# Edits to a nanobody against a Halomonadaceae type III secretion protein

Target, a type III secretion protein from Halomonadaceae (possibly a single domain): MNDNDDRDAADLLHLMGHLYLKSGQAQRGLALLLIANRMAPDHLGVLHALCRGFLTTGNGQRAINVIARLEASGQHDNTLLLLRSRAEWLNGEHASARQHFQTYLERRKREEGRLGPPSTDANQRGEPAA

Starting nanobody, numbered sequentially along the chain: QVQLQESGGGLVQAGGSLRLSCKASGIILSDWDVTWYRQAPGKERELVALILSDGWEGTVDSVKGRFTISRDNVQNTVYLEMNNLKPEDTAVYYCNARNGRKGLTYWGQGTQVTVSS

The two are predicted to dock like this:
Amino acid sequence: MNDNDDRDAADLLHLMGHLYLKSGQAQRGLALLLIANRMAPDHLGVLHALCRGFLTTGNGQRAINVIARLEASGQHDNTLLLLRSRAEWLNGEHASARQHFQTYLERRKREEGRLGPPSTDANQRGEPAA
Amino acid sequence: QVQLQESGGGLVQAGGSLRLSCKASGIILSDWDVTWYRQAPGKERELVALILSDGWEGTVDSVKGRFTISRDNVQNTVYLEMNNLKPEDTAVYYCNARNGRKGLTYWGQGTQVTVSS
């Protein structure tokens, strides 16, 4: 079975879109990510980057739609709560945004309590982010 | 090797101001989510403010309007500007850098902030 050229192109567009977002060229990054999403609709990395692109360009409702797609695919990480809070704030849904941010903080506090306290000898320890 | 070094703590009277710095070596902080935590004696460590790699800034309600987080990419440093300080802000303040894509987290050693009445 041959590798799909469309899959390879979507991976390249994802990387380029991410780099444009990181460089502050959010509209250009978003355009590339939208193409990548059409080529690979289930690509989680593209969906995460697309969500951030919508947030940085002020498109709260479109960011919420992407978050819903991520949740439907089984994504549950605490970062999605923060992304949702940011999107809701952009949409003027301030009470819901505050509630989701508070929930994010509570979960982050529990996660922090499970990680060892910092020390000089342990400062280089890598902990899983999710 | 990666190091985060906090500075700028000290003793200040209530109502005063301090600016904490978190300077990094071995990583480029603008690629990381950076968080300030604090821990008062006998209490659990709590998140105070964060700045994400995409530039979004957030603060907890207890310091809203008083603390501002910012980043200087040239200095590879994240700041916590603390104004109108209260005795309940007394704590050791820690800088944390997190990169979810790499699965890496680093902590600084902390800087003491003491706010007197």

All structures and binding effects described here are computed, and none is measured.

## 1. p.Gly100Val + p.Gly103Tyr

The p.Gly100Val + p.Gly103Tyr variant is predicted to bind about as well as the starting reference, which is retained. Neither CDR3 glycine has a stable contact. Although the pose shifts, Val100 only grazes target Thr79 and Tyr103 finds no lasting partner, so the added bulk appears to contribute little.

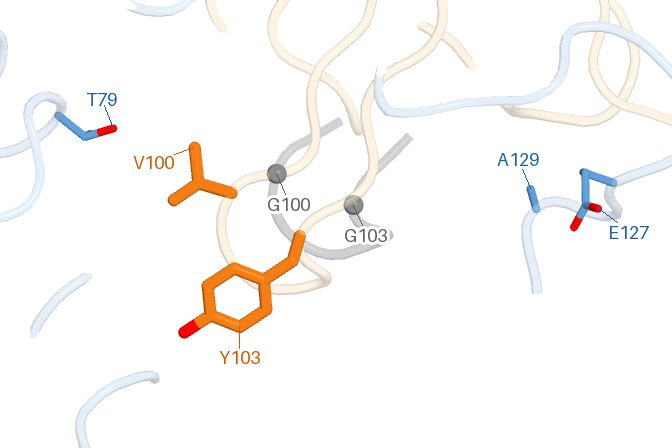
Edits p.Gly100Val and p.Gly103Tyr with target Thr79, Glu127 and Ala129; in close-ups, old side chains are gray, new ones orange and target residues blue. In every panel, a dashed line is a polar contact in that particular model; the text follows the consensus of the predictions, so the two can differ.

## 2. p.Trp56Tyr + p.Arg98Lys

With p.Trp56Tyr + p.Arg98Lys, the target is expected to find the nanobody a far looser partner. In the reference, CDR2 Trp56 rests against target Leu82 and Arg86, while CDR3 Arg98 forms a salt bridge with target Glu111 near the like-charged target Arg108. The variant yields no reliable pose, and the effects of the smaller ring and the different cation cannot be separated.

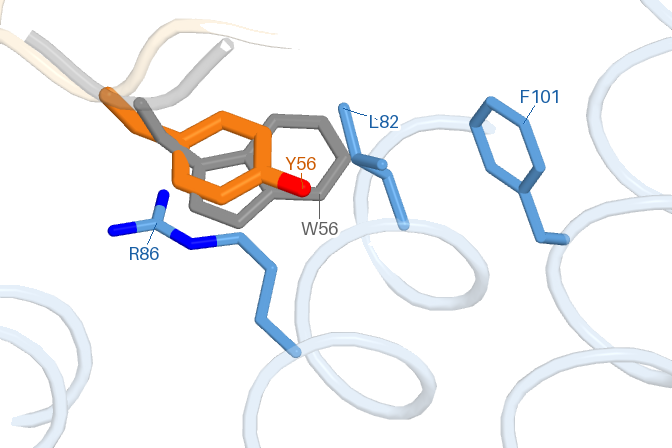
Edit p.Trp56Tyr with target Leu82, Arg86 and Phe101.

## 3. p.Trp56Phe

Predicted affinity after p.Trp56Phe is far lower. Packing against target Leu82 and Arg86 gives way to an uncertain binding mode. Since phenylalanine is also aromatic and hydrophobic, this single edit suggests that the patch needs the broader indole of tryptophan.

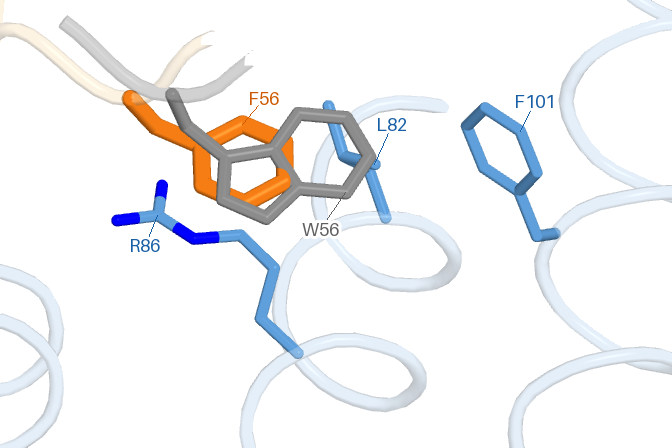
Edit p.Trp56Phe with target Leu82, Arg86 and Phe101.

## 4. p.Arg98Trp + p.Tyr106Ser

The p.Arg98Trp + p.Tyr106Ser variant is modelled as a much worse binder than the reference. Tryptophan cannot reproduce the salt bridge to target Glu111, while CDR3 Tyr106 has no stable target contact to lose. No dependable complex emerges, and either edit could be responsible.

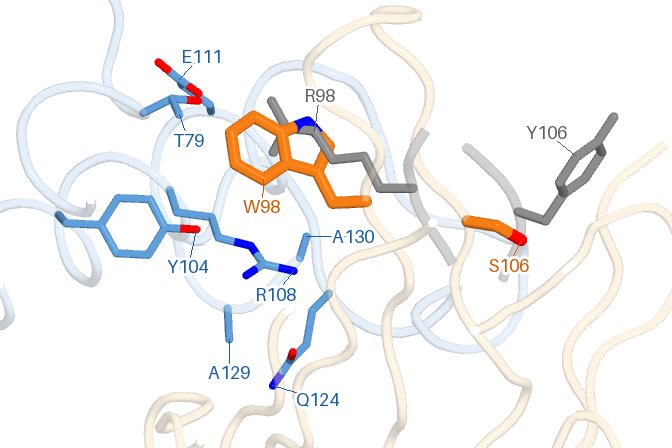
Edits p.Arg98Trp and p.Tyr106Ser with target residues including Arg108, Glu111 and Gln124.

## 5. p.Trp56Asp + p.Thr105Lys

Introducing p.Trp56Asp + p.Thr105Lys gives the target a far looser predicted partner, with no well-defined placement. Aspartate might complement target Arg86, but it cannot cover target Leu82 as the indole does. Losing Trp56 is a plausible cause, given design 3. The effect of lysine at CDR3 position 105, where threonine makes no lasting contact, is unresolved.

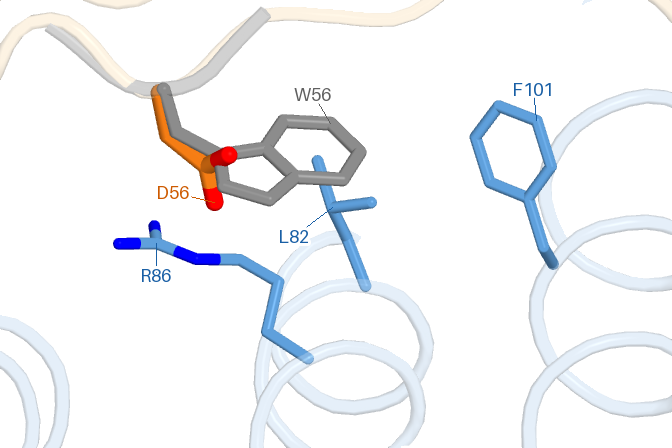
Edit p.Trp56Asp, laid onto the reference pose, with target Leu82, Arg86 and Phe101.

## 6. p.Gly103Arg + p.Thr105Arg

Computed affinity following p.Gly103Arg + p.Thr105Arg is higher, and this design becomes the reference. Two previously unengaged CDR3 positions now meet the target's C-terminal tail. Arg103 forms a main-chain hydrogen bond with target Ala129. Arg105 makes salt bridges to target Glu112 and Glu127, packs against the latter, and hydrogen bonds to the target backbone at Glu127 and Pro128.

Elsewhere, binder Arg45 and Ser53 gain hydrogen bonds to target Glu112 and Lys22, respectively, and binder Leu52 reaches target Arg86. Charge complementarity and backbone pairing probably both help, though neither edit is isolated.

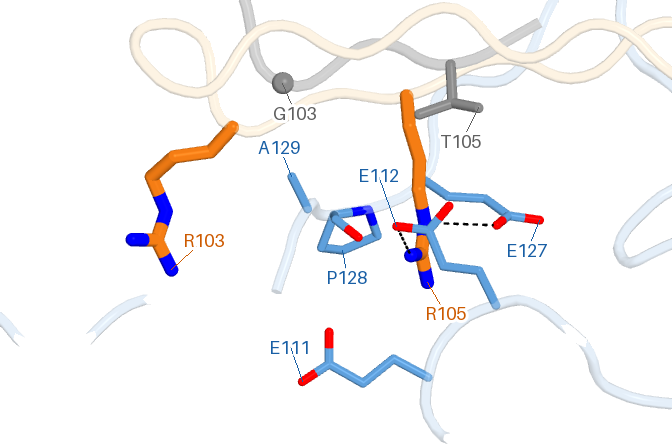
Edits p.Gly103Arg and p.Thr105Arg with target Glu111, Glu112, Glu127, Pro128 and Ala129.

## 7. p.Trp32Asp + p.Gly58Pro

The p.Trp32Asp + p.Gly58Pro variant is predicted to bind far more weakly than the reference and cannot be placed with confidence. Neither CDR1 Trp32 nor CDR2 Gly58 touches the target consistently, so contacts do not explain the loss. Proline may distort the backbone near binder Trp56, but this is untested.

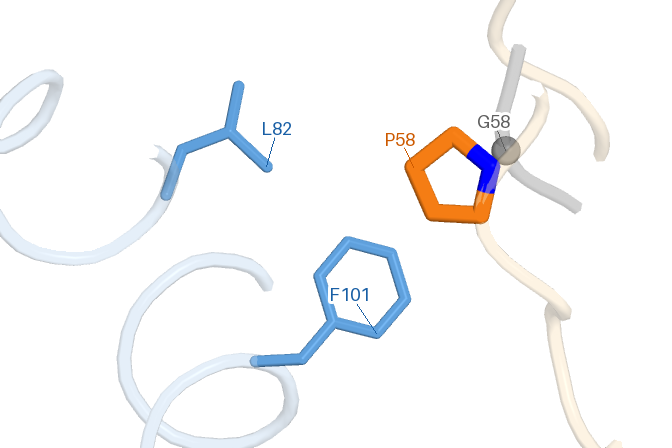
Edit p.Gly58Pro with target Leu82 and Phe101.

## 8. p.Leu50Trp + p.Arg98Gly

If p.Leu50Trp + p.Arg98Gly is introduced, the target is expected to hold the nanobody far more loosely. In the current reference, CDR2 Leu50 packs against target Tyr104. Binder Arg98, still near target Arg108, pairs with target Glu112, lies against Ala129 and hydrogen bonds to the Ala130 backbone. Crowding at position 50 or removal of the arginine side chain could account for the lack of a credible pose.

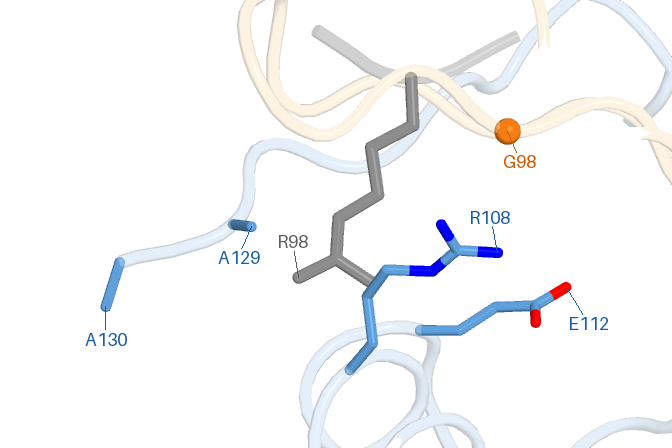
Edit p.Arg98Gly with target Arg108, Glu112, Ala129 and Ala130.

## 9. p.Arg98Glu

Modelled affinity after p.Arg98Glu is far lower, and the binding mode is unresolved. Glutamate could attract target Arg108, but it gives up arginine's salt bridge to target Glu112 and its hydrogen bond to the tail. In this background, the exchange appears to cost more than it returns.

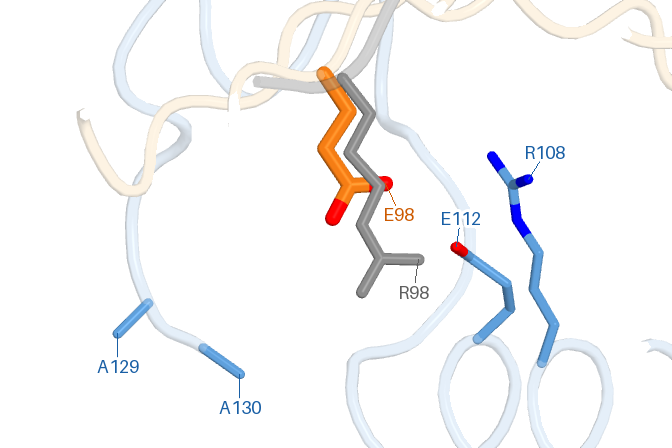
Edit p.Arg98Glu with target Arg108, Glu112, Ala129 and Ala130.

## 10. p.Asp54Asn + p.Tyr106Phe

The p.Asp54Asn + p.Tyr106Phe variant is computed to be a much poorer binder than the reference, without a trustworthy pose. CDR2 Asp54 normally touches target Thr56 and forms a salt bridge with target Arg86, while binder Tyr106 lies against target Gly126. The lost charge seems a likelier cause than the lost hydroxyl, although the edits are not separated.

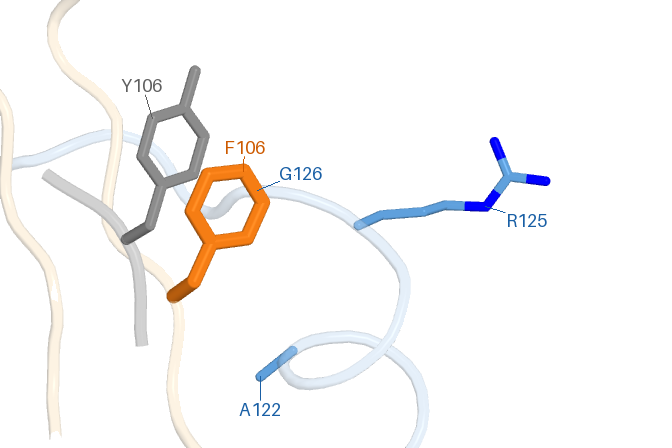
Edit p.Tyr106Phe with target Ala122, Arg125 and Gly126.

## 11. p.Thr35Ser + p.Arg98Lys

With p.Thr35Ser + p.Arg98Lys, the target is predicted to find the nanobody a looser partner. CDR1 Ser35 preserves threonine's hydrogen bond to target Arg108. Lys98 keeps the packing on target Ala129 but loses the bonds to Glu112 and Ala130, suggesting that charge alone does not substitute for arginine here. Framework Glu44, Arg45 and Leu47 also shed contacts, and a contribution from Ser35 cannot be excluded.

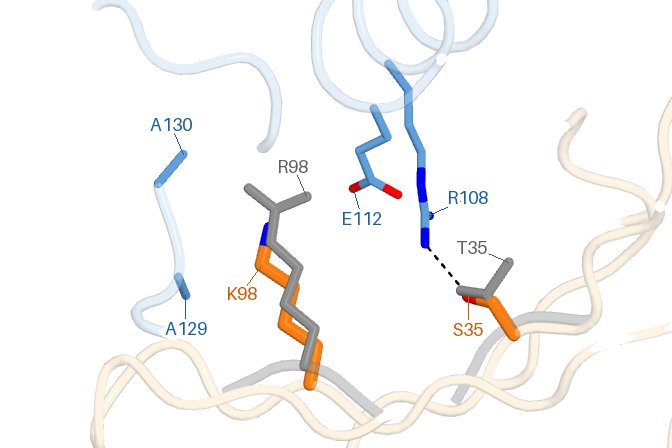
Edits p.Thr35Ser and p.Arg98Lys with target Arg108, Glu112, Ala129 and Ala130.

## 12. p.Ser30Trp + p.Arg98Glu

Predicted affinity following p.Ser30Trp + p.Arg98Glu is higher, and both edits enter the reference. CDR1 Trp30 keeps serine's backbone hydrogen bond to target Lys22 and adds packing against target Leu19 and Lys22, while binder Asp31 gains a hydrogen bond to target His18. Glu98 trades arginine's contacts for a salt bridge to target Arg108, formerly a like-charged neighbor. Binder Arg105 loses its salt bridge to target Glu127, and binder Arg45 its hydrogen bond to the Glu112 backbone.

Only Trp30 distinguishes this design from design 9, so its nonpolar packing probably anchors a pose that accommodates glutamate. Whether Glu98 itself helps is unknown.

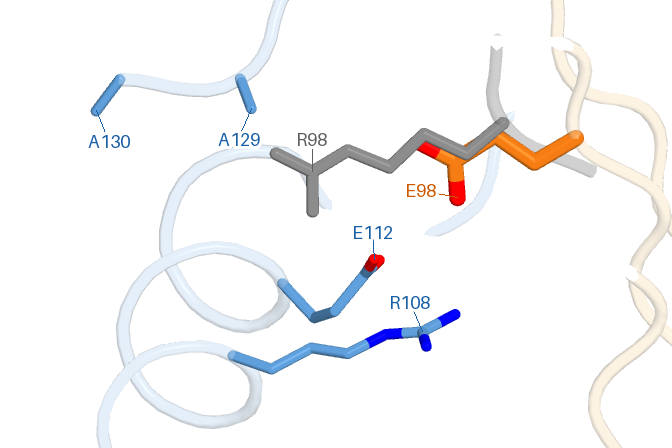
Edit p.Arg98Glu with target Arg108, Glu112, Ala129 and Ala130.

## 13. p.Asp54Tyr + p.Arg105Met

The p.Asp54Tyr + p.Arg105Met variant is expected to bind far worse than the reference, and its placement is uncertain. Binder Asp54 pairs with target Arg86, while binder Arg105 pairs with target Glu112 and packs against Leu115. Neutral replacements could preserve some packing but neither salt bridge, and either loss may matter.

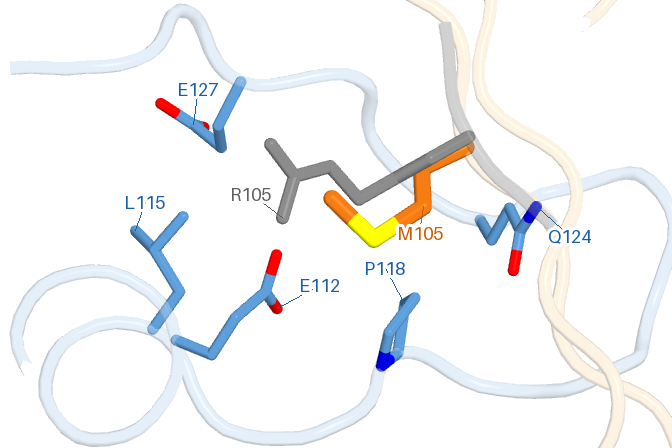
Edit p.Arg105Met, laid onto the reference pose, with target Glu112, Leu115 and Glu127.

## 14. p.Trp32Asp

Introducing p.Trp32Asp gives the target a tighter predicted partner, and the edit is carried forward. Neither side chain contacts the target stably. Binder Leu104 gains packing on target Gly126, while binder Glu98 loses its salt bridge to target Arg108, so the contacts offer no clear explanation. The contrast with design 7 may reflect the proline there or the different background.

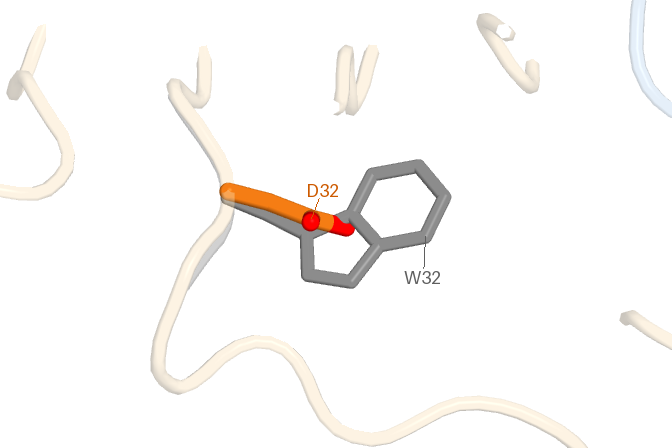
Edit p.Trp32Asp, with no target residue close enough to be drawn.

## 15. p.Asp31Gly

Computed affinity after p.Asp31Gly is far lower. CDR1 Asp31 hydrogen bonds to target His18 and forms a salt bridge with target Lys22, whereas glycine only brushes Lys22. Binder Trp30 gains contact with target Ser23, but Trp30 and binder Ser53 lose their backbone hydrogen bonds to Lys22, and binder Thr35 stops packing on target Arg108. The carboxylate appears to organize the surrounding interface.

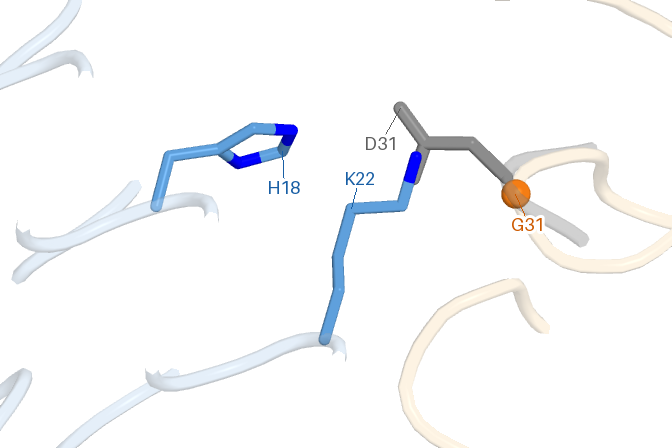
Edit p.Asp31Gly with target His18 and Lys22.

## Final design and target preferences

Design 14 is the best overall, with a confidently modelled interface and far better predicted binding than the start. It carries p.Ser30Trp + p.Trp32Asp + p.Arg98Glu + p.Gly103Arg + p.Thr105Arg.

Final sequence: QVQLQESGGGLVQAGGSLRLSCKASGIILWDDDVTWYRQAPGKERELVALILSDGWEGTVDSVKGRFTISRDNVQNTVYLEMNNLKPEDTAVYYCNAENGRKRLRYWGQGTQVTVSS

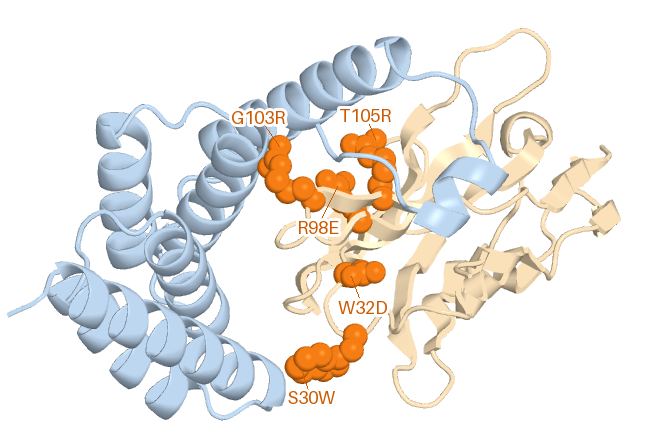
The final complex, with the target pale blue, the binder pale orange and side chains that differ from the start as orange spheres.

The predictions favor a large aromatic and an acidic residue at each of two helical patches. Binder Trp30 and Asp31 engage target His18, Leu19 and Lys22, while binder Trp56 and Asp54 engage target Thr56, Leu82, Arg86 and Phe101. Single edits support Asp31 and Trp56 most directly; the case for Asp54 rests on paired edits.

In CDR3, the predictions favor arginines at 103 and 105, which in the final model pair through their backbones with target Ala129 and Glu127. Glu98 is favored only in designs containing Trp30, and Asp32 helps without direct contact. Binder Thr35 and framework Tyr37 supply hydrogen bonds to target Arg108, while framework Leu47 and Val60 offer nonpolar packing to target Leu105, and Arg45, Tyr94 and Trp107 meet target Pro118.

The models argue against shrinking Trp56, removing the acidic side chains at 31 or 54, and changing position 98 without supporting contacts elsewhere.